Engineer: The target is a HEAT repeat protein from Shinella, possibly one domain of it: MNRSYWSRPVTFETTTLGVYRTISSTAEAARVLLDDWPVDEGAAWSVAQQKCLVALEGGIDHEEARQAFLKAAEEAGVFVRDS

The starting binder is an antibody Fv: VH: EVQLVESGGGLVQPGGSLRLSCAASGFTFSDYDMNWVRQAPGKGLEWVGEIRSEANFYTTHYAESVKGRFTISRDDSKNSLYLQMNSLKTEDTAVYYCARGVSEINENGYLVFYFDPWGQGTTVTVSS VL: DIVMTQTPLSLSVTPGQPASISCKSSQSITENDELNMLNWVLQKPGQSPQRLIYEASNRHSGVPDRFSGSGSGTDFTLKISRVEAEDVGVYYCMQYKDDITFGQGTKLEIK

Predicted structure:
């Protein structure tokens, strides 16, 4: 995996109310979806995990993974402040 | 003042191992990504790799030339960055710098990245 | 890897005269015509590298205004309007779009 960062970071509210986090890479997004997500189900959540894996392997653009993460956040009710 | 001090350089034979350290002070170490950059004698700068902050899961990335041989780690309780170098080659001979990776979001929402500061460097010589 | 090519590799300048250094990337390092993922770094003789310019054209704090950067896409330029003795050293361009790579460096000397 090479170092490849999102040119537009995503800032979102964590599972702790009022606590915000900024991520700027597909690798970080994959870890958030796995370890720090408020649900463990959902169509958009599953798509985001898959797109993150494919992007990390070089199969799709990292922006596609970023967009899939944003859809998963919308699905899960995760508030996104900046994106 | 923000300061980075590398140590652990020395002479080693090809195929050997060496571990470099970088001691940080003057800033909250756990908040920052950390990098290694090297410079072979009389040559230019070459990025070696990075380790991200705790908030970014300590993920690591490496230049192709060192993948599988070098491992970057950190100990935030000691404000320290490490580079474990295995299977050393003569081509690894260089001054090794640690550098703090600074990421900022500009007024247009884009990630801006640069190194600041750099340490003084520690010399690694790989020779038979 | 994105290859960064600097020209010239060496230049010798009379004090008070301008200097210009070109940096070209093997692919565009500009996002949406808005973000240039290009920095300039200076290494003075016997010193470690230090920051100089970020986002192709923005001087870091403490950098004299005789330094200016410009360019986009694949073509970038660093200019020094009036070279001083303290400007001697090696100038590197650096991209961070895909991994991190540096140009070969341009050595600036006073003649």
């Amino acid at each position: 995996m090479n170092r490849s960062y999102w040119s537009r970071p995503v800032t979102f509210e964590t599972t702790t109310l009022g606590v915000y986090r900024t991520i700027s890479s597909t690798a970080e997004a994959a870890r958030v979806l796995l370890d720090d997500w408020p649900v463990d189900e959902g169509a958009a959540w599953s798509v985001a995990q898959q797109k993150c894996l494919v992007a990390l392997e070089g199969g799709i653009d990292h922006e596609e993974a970023r967009q899939a993460f944003l859809k998963a956040a919308e699905e899960a009710g995760v508030f996104v402040r900046d994106s | 003042e923000v300061q980075l001090v590398e140590s652990g350089g020395g002479l080693v034979q090809p195929g050997g191992s060496l571990r470099l350290s970088c001691a940080a002070s003057g800033f909250t170490f756990s908040d920052y990504d950390m990098n290694w950059v090297r410079q072979a004698p009389g040559k230019g700068l070459e990025w070696v790799g990075e380790i991200r902050s705790e908030a970014n899961f300590y993920t690591t990335h490496y230049a192709e030339s060192v993948k599988g041989r070098f491992t970057i780690s950190r100990d935030d309780s000691k404000n320290s960055l490490y580079l474990q170098m295995n299977s050393l080659k003569t081509e690894d001979t260089a001054v090794y710098y640690c550098a703090r990776g600074v990421s900022e979001i500009n007024e247009n929402g884009y990630l801006v990245f640069y190194f600041d500061p750099w340490g003084q460097g520690t010399t690694v010589t790989v020779s038979s | 890897d994105i290859v960064m090519t600097q020209t010239p590799l060496s230049l010798s300048v009379t004090p008070g005269q301008p200097a210009s250094i070109s940096c070209k990337s093997s692919q565009s390092i500009t996002e949406n015509d808005e973000l240039n993922m290009l920095n300039w770094v200076l290494q003075k003789p016997g010193q470690s590298p230090q920051r100089l310019i970020y986002e192709a054209s923005n001087r870091h704090s403490g950098v004299p205004d005789r330094f200016s950067g410009s360019g986009s896409g694949t073509d970038f330029t660093l200019k020094i309007s009036r070279v001083e003795a303290e400007d001697v050293g090696v100038y590197y361009c650096m991209q961070y779009k895909d991994d991190i790579t540096f140009g070969q460096g341009t050595k600036l000397e006073i003649k």

Where do they meet?

Analyst: Mainly at the target's N-terminal loop, Asn2 to Pro9, plus its Ser24 and a helix bearing Glu28 and Arg31. Binder residues are marked VH or VL and numbered sequentially along each chain. Every structure and binding effect here is computed, not measured.

Engineer: Take lysine in place of VH Arg52, which hydrogen-bonds to target Tyr5 and Ser24 and salt-bridges Glu28. Is the complex more or less stable?

Analyst: Less stable, by prediction. Lysine still rests against Tyr5 but loses those bonds and brings its positive charge near target Arg3. Both probably hurt.

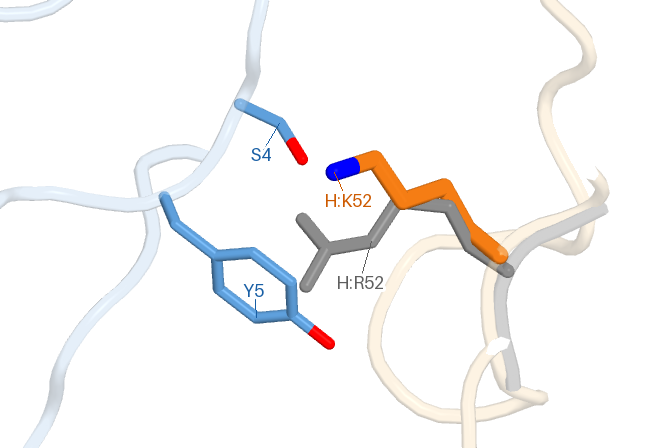
Lysine (orange) in place of VH Arg52 (gray, overlaid on the new pose), with target Ser4 and Tyr5 in blue. Only one of the repeated predictions is pictured each time, with dashes for its possible hydrogen bonds; a bond that most other predictions lack is treated as absent in the text.

Engineer: Try phenylalanine in place of that arginine, with glycine for VH Asn108, histidine for VL Glu31 and leucine for VL Asp99. Those three touch target Arg8, Ser7, and Asn2 and Arg3, respectively. Help, hindrance or neither?

Analyst: A predicted hindrance. Phenylalanine lies against target Arg3 and Tyr5 without arginine's polar bonds, and leucine loses the hydrogen bonds to Arg3. Glycine only grazes Arg8, while histidine keeps Ser7. The lost bonds may share the blame.

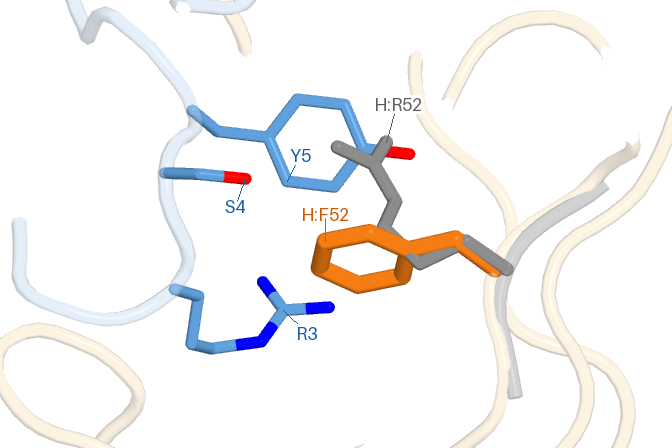
Phenylalanine in place of VH Arg52, overlaid, with target Arg3, Ser4 and Tyr5.

Engineer: Does affinity improve with tyrosine in place of VH Gly101 and glutamine in place of VH Ser103? Neither original steadily touches the target.

Analyst: Yes, predicted affinity improves, and this candidate becomes the reference for further swaps. The longer glutamine reaches target Ser24 with a hydrogen bond, and VH Glu54 gains a salt bridge to target Arg31. Tyrosine makes no steady contact but might shape the loop, so neither swap gets sole credit.

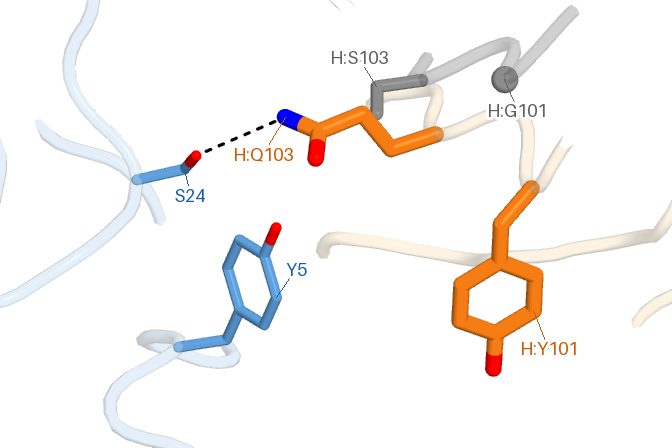
Glutamine and tyrosine in place of VH Ser103 and Gly101, with target Tyr5 and Ser24.

Engineer: Next is proline in place of VH Glu50, which now just brushes target Arg3, and asparagine for VL Ile100, now out of contact. More stable or less?

Analyst: About equally stable in the model. Proline makes no steady contact, asparagine grazes target Met1, and VH Arg52 loses some contacts. Neither replaced side chain seems essential.

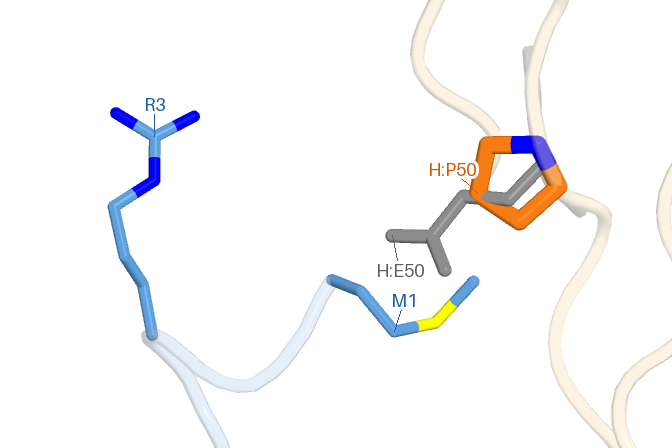
Proline in place of VH Glu50, with target Met1 and Arg3.

Engineer: Your verdict on methionine in place of VH Arg52? The arginine currently lies against target Arg3 and Tyr5, hydrogen-bonding to Ser4 and Arg3's backbone.

Analyst: A predicted help, and the new reference. Methionine nestles against Ser4 and Tyr5. A flexible, neutral chain plausibly fills this space without putting positive charge beside Arg3.

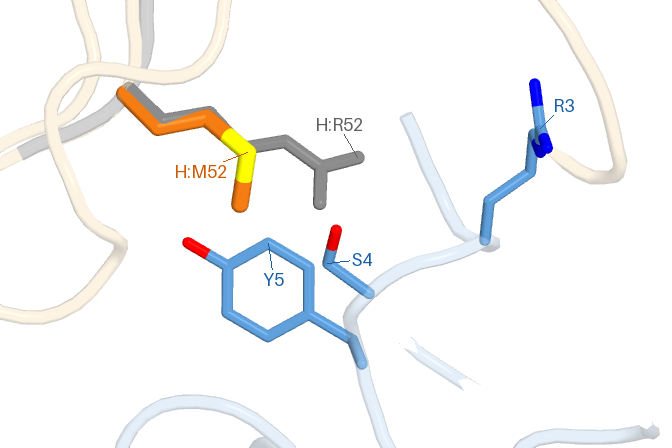
Methionine in place of VH Arg52, with target Arg3, Ser4 and Tyr5.

Engineer: Consider leucine in place of VH Asn35, which has no steady contact, and tyrosines for VH Glu54, Gly109 and Leu111. Glu54 pairs with target Arg31, Gly109 skims target Ser7 to Pro9, and Leu111 contacts target Tyr5, Ser7, Pro9 and Ser24. Does affinity improve?

Analyst: No, predicted affinity drops sharply. The Arg31 salt bridge goes, although the tyrosines add hydrogen bonds to target Arg31, Thr11 and Ser24. The contacts don't explain so large a fall; the added bulk may strain the loops.

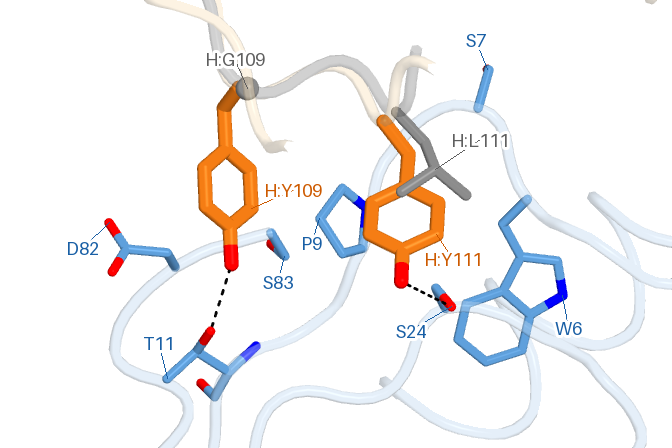
Tyrosines in place of VH Leu111 and Gly109, with target Ser7, Pro9, Thr11 and Ser24.

Engineer: What about arginine in place of VH Asn35 and tyrosine for VL Ile100, both out of contact, plus phenylalanine for VH Tyr110 and leucine for VH Phe113? Tyr110 lies on target Ser7 and Arg8, Phe113 on target Tyr5. More stable or less?

Analyst: Less stable, as modelled. Phenylalanine keeps Ser7 and Arg8, but leucine hardly reaches Tyr5, and the other two stay off the target. Thinner packing or a poorly accommodated arginine could be responsible.

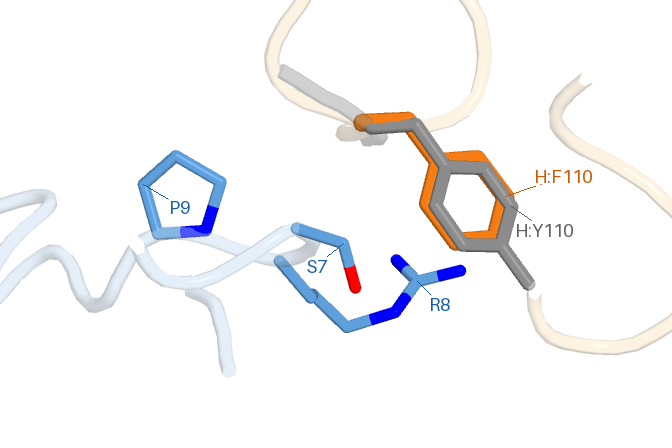
Phenylalanine in place of VH Tyr110, with target Ser7, Arg8 and Pro9.

Engineer: Now, all in VH, tryptophan in place of Asp33, alanine for Phe57, threonine for Gln103 and tyrosine for Leu111. Asp33 and Gln103 hydrogen-bond to target Tyr5 and Ser24 respectively, Phe57 covers target Ala27 and Arg31, and Leu111 holds the target's loop. Help or hindrance?

Analyst: A large predicted hindrance. No reliable bound arrangement emerges, so the new contacts are unknown. Disturbing several anchors together may be too much.

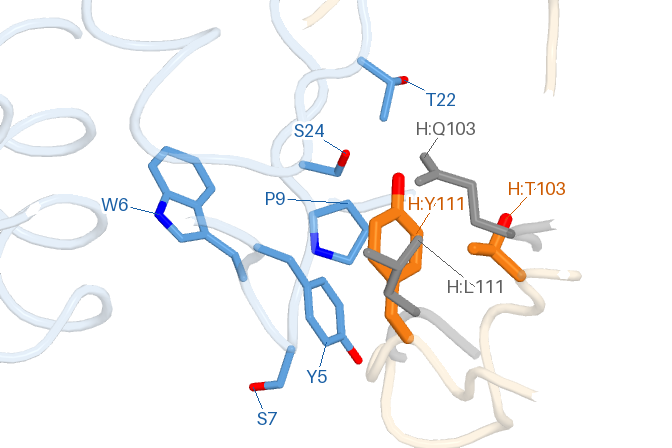
Tyrosine and threonine in place of VH Leu111 and Gln103, with target Tyr5, Ser7, Pro9 and Ser24.

Engineer: Suppose lysine goes in place of VH Met52, leucine for VH Glu54, glutamine for VH Phe113 and tyrosine for VL Lys97. The VH originals contact target Ser4, Tyr5 and Arg31, while Lys97 grazes target Asn2. Does affinity rise?

Analyst: No, computed affinity is steady, so the reference stays. Lysine hydrogen-bonds to Ser4 and tyrosine engages target Arg3, while the Arg31 salt bridge goes and glutamine scarcely meets Tyr5. Gains and losses may cancel.

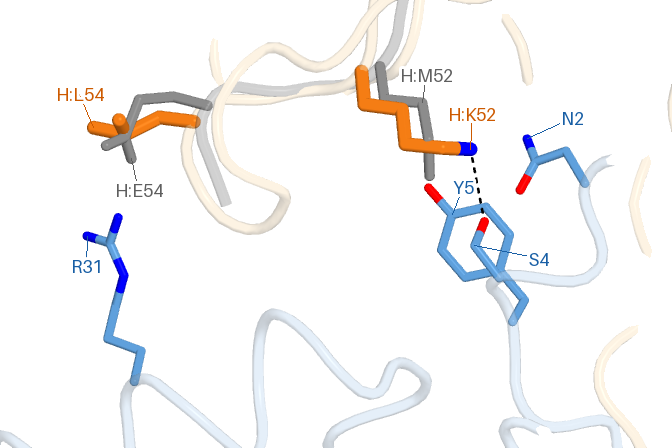
Lysine and leucine in place of VH Met52 and Glu54, with target Asn2, Ser4, Tyr5 and Arg31.

Engineer: In VH again, take asparagine in place of Ser53, glycine for Ala55, glutamate for Tyr101 and serine for Gln103. Ala55 brushes the target's helix, Gln103 bonds to target Ser24, and the others lack steady contacts. What happens to stability?

Analyst: It is predicted to fall, despite new salt bridges from VH Glu101 and Glu50 to target Arg3. Serine loses the Ser24 bond and glycine may loosen its loop, though neither effect is isolated.

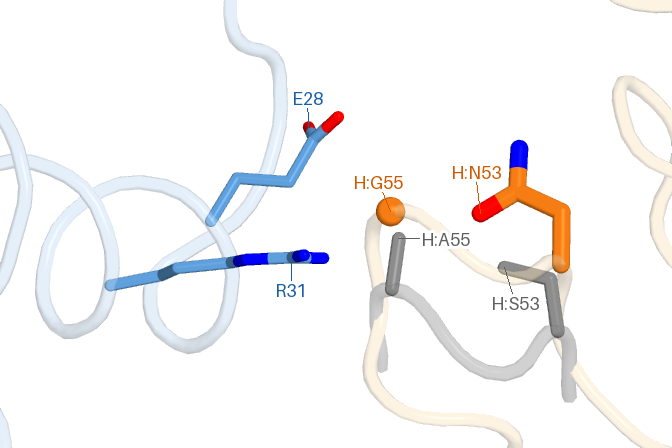
Glycine and asparagine in place of VH Ala55 and Ser53, with target Glu28 and Arg31.

Engineer: Your verdict on aspartate in place of VH Glu54, which holds target Arg31 by a salt bridge and a backbone hydrogen bond?

Analyst: Neither help nor hindrance, by prediction. Both links survive, so the shorter acid apparently suffices, although VH Gln103 loses its bond to target Ser24.

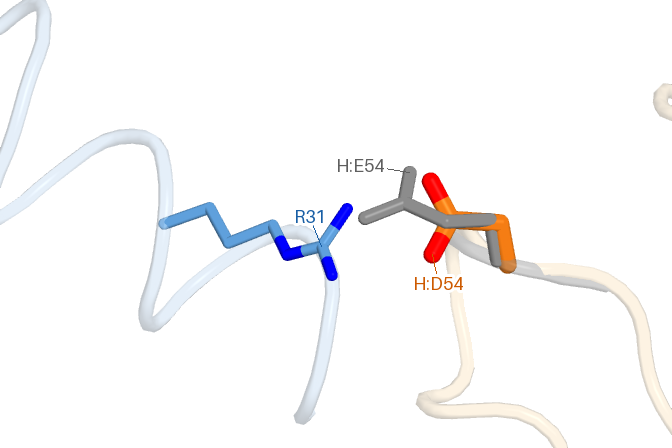
Aspartate in place of VH Glu54, with target Arg31.

Engineer: Does leucine in place of VH Ala55 improve affinity? Alanine only skims target Ala27, Glu28 and Arg31.

Analyst: No, predicted affinity holds level. Leucine leans on Glu28 and makes a backbone hydrogen bond to Arg31, but VH Gln103 lets go of target Ser24, perhaps offsetting that.

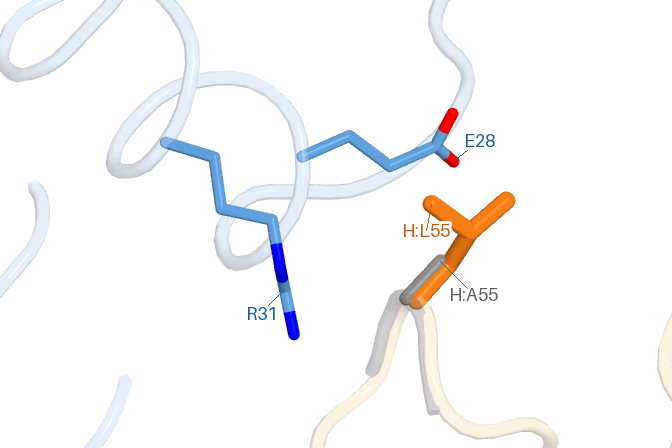
Leucine in place of VH Ala55, with target Glu28 and Arg31.

Engineer: Try aspartate in place of VH Met52, which rests on target Ser4 and Tyr5, and tryptophan for VH Gln103, the partner of target Ser24. More stable or less?

Analyst: Less stable in the model. Aspartate hydrogen-bonds to Ser4 but gives up methionine's packing, and tryptophan finds no steady contact. Either loss could matter.

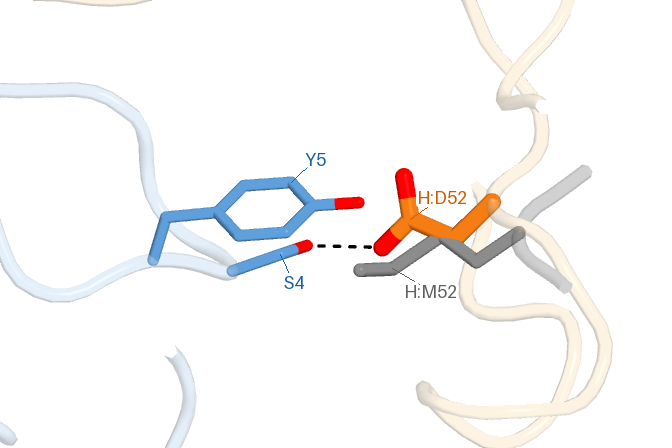
Aspartate in place of VH Met52, with target Ser4 and Tyr5.

Engineer: Is serine in place of VH Asn56, which hydrogen-bonds to target Ser25, a help or a hindrance?

Analyst: A predicted hindrance. Serine merely brushes target Tyr5, Ser25 and Ala27, and is probably too short to make the bond.

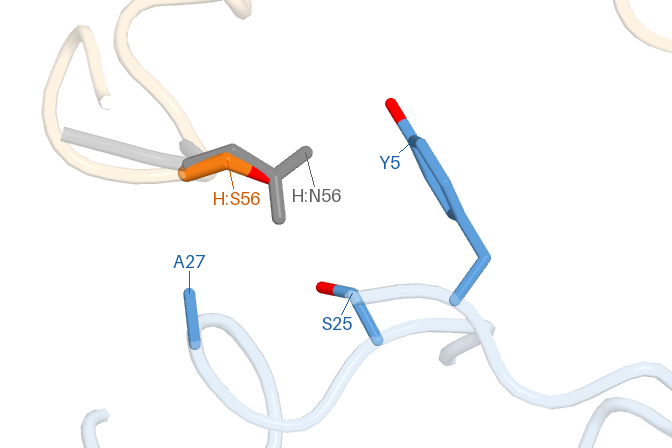
Serine in place of VH Asn56, with target Tyr5, Ser25 and Ala27.

Engineer: And arginine in place of that asparagine, with threonines for VH Tyr110 and Phe113 and tyrosine for VL Asp98? The two rings cover target Tyr5, Ser7 and Arg8, and Asp98 grazes target Met1. Does affinity improve?

Analyst: No, expected affinity drops. Arginine salt-bridges target Glu28 but lacks the hydrogen bond to Ser25, and the threonines keep only the Arg8 contact. Those losses may outweigh the new charge pair.

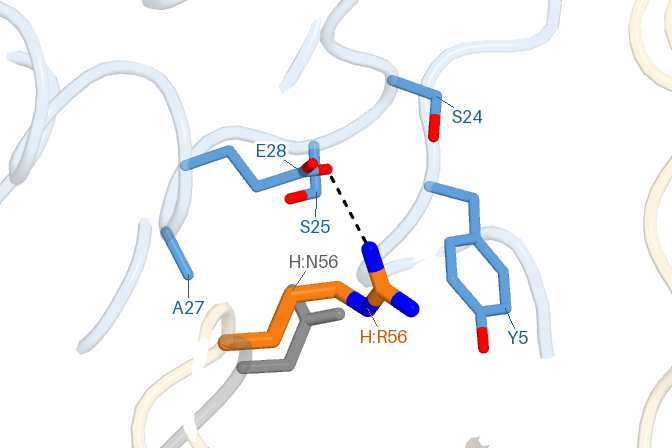
Arginine in place of VH Asn56, with target Tyr5, Ser25, Ala27 and Glu28.

Engineer: Take leucine in place of VH Ala55, glycine for VH Asn108, glutamine for VH Phe113 and tyrosine for VL Lys97. On the target, the originals respectively skim the helix, bond to Arg8, rest on Tyr5 and graze Asn2. More stable or less?

Analyst: More stable, by prediction, making this the reference. Leucine meets target Glu28 and Arg31, glycine keeps the backbone bond to Arg8, and tyrosine lies against target Arg3 and hydrogen-bonds to it. The new glutamine hardly touches Tyr5, but VH Gln103 switches to it from target Ser24. Each swap also appears in a candidate that brings no gain, so the combination seems to matter.

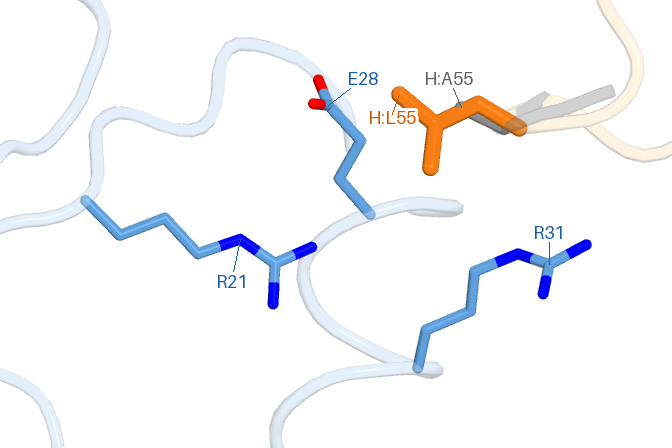
Leucine in place of VH Ala55, with target Arg21, Glu28 and Arg31.

Engineer: Which candidate is best overall?

Analyst: That one, predicted to bind far better than the start, with a confidently modelled interface. It carries VH Met52, Leu55, Tyr101, Gln103, Gly108 and Gln113, plus VL Tyr97: VH: EVQLVESGGGLVQPGGSLRLSCAASGFTFSDYDMNWVRQAPGKGLEWVGEIMSELNFYTTHYAESVKGRFTISRDDSKNSLYLQMNSLKTEDTAVYYCARYVQEINEGGYLVQYFDPWGQGTTVTVSS VL: DIVMTQTPLSLSVTPGQPASISCKSSQSITENDELNMLNWVLQKPGQSPQRLIYEASNRHSGVPDRFSGSGSGTDFTLKISRVEAEDVGVYYCMQYYDDITFGQGTKLEIK

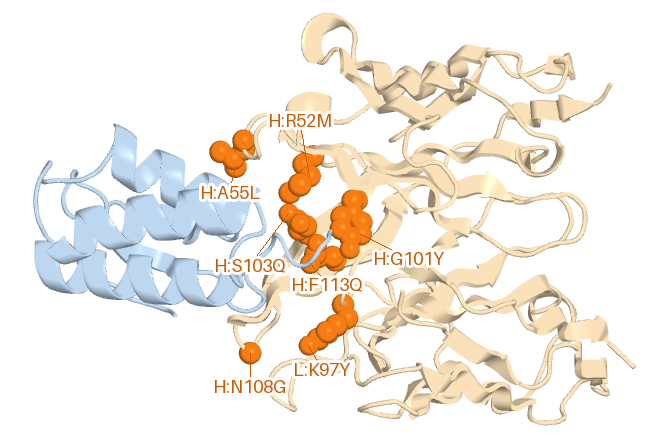
The final complex, with the target pale blue, the binder pale orange and side chains differing from the start as orange spheres.

Engineer: What does this target want from a binder?

Analyst: The predictions favor surrounding target Tyr5 with a flexible, neutral side chain at VH 52 and hydrogen-bonding partners, VH Asp33 and Gln103. Along target Ser7 to Pro9, they favor hydrophobic and aromatic packing from VH Ile105, Tyr110 and Leu111, with backbone bonds from VH 108 and 111. Target Arg3 takes a ring and an acid, VL Tyr97 and Glu31. Near the helix, VH Asn56 bonds to target Ser25, while VH Leu55 and Phe57 cover target Ala27, Glu28 and Arg31; VH 54 accepts either acid.

They disfavor lysine as a lone swap at VH 52 and serine at VH 56. Less certainly, since those swaps come in groups, they argue against tyrosine at VH 111 and against replacing VH Gln103. An added salt bridge does not reliably compensate for lost packing or hydrogen bonds.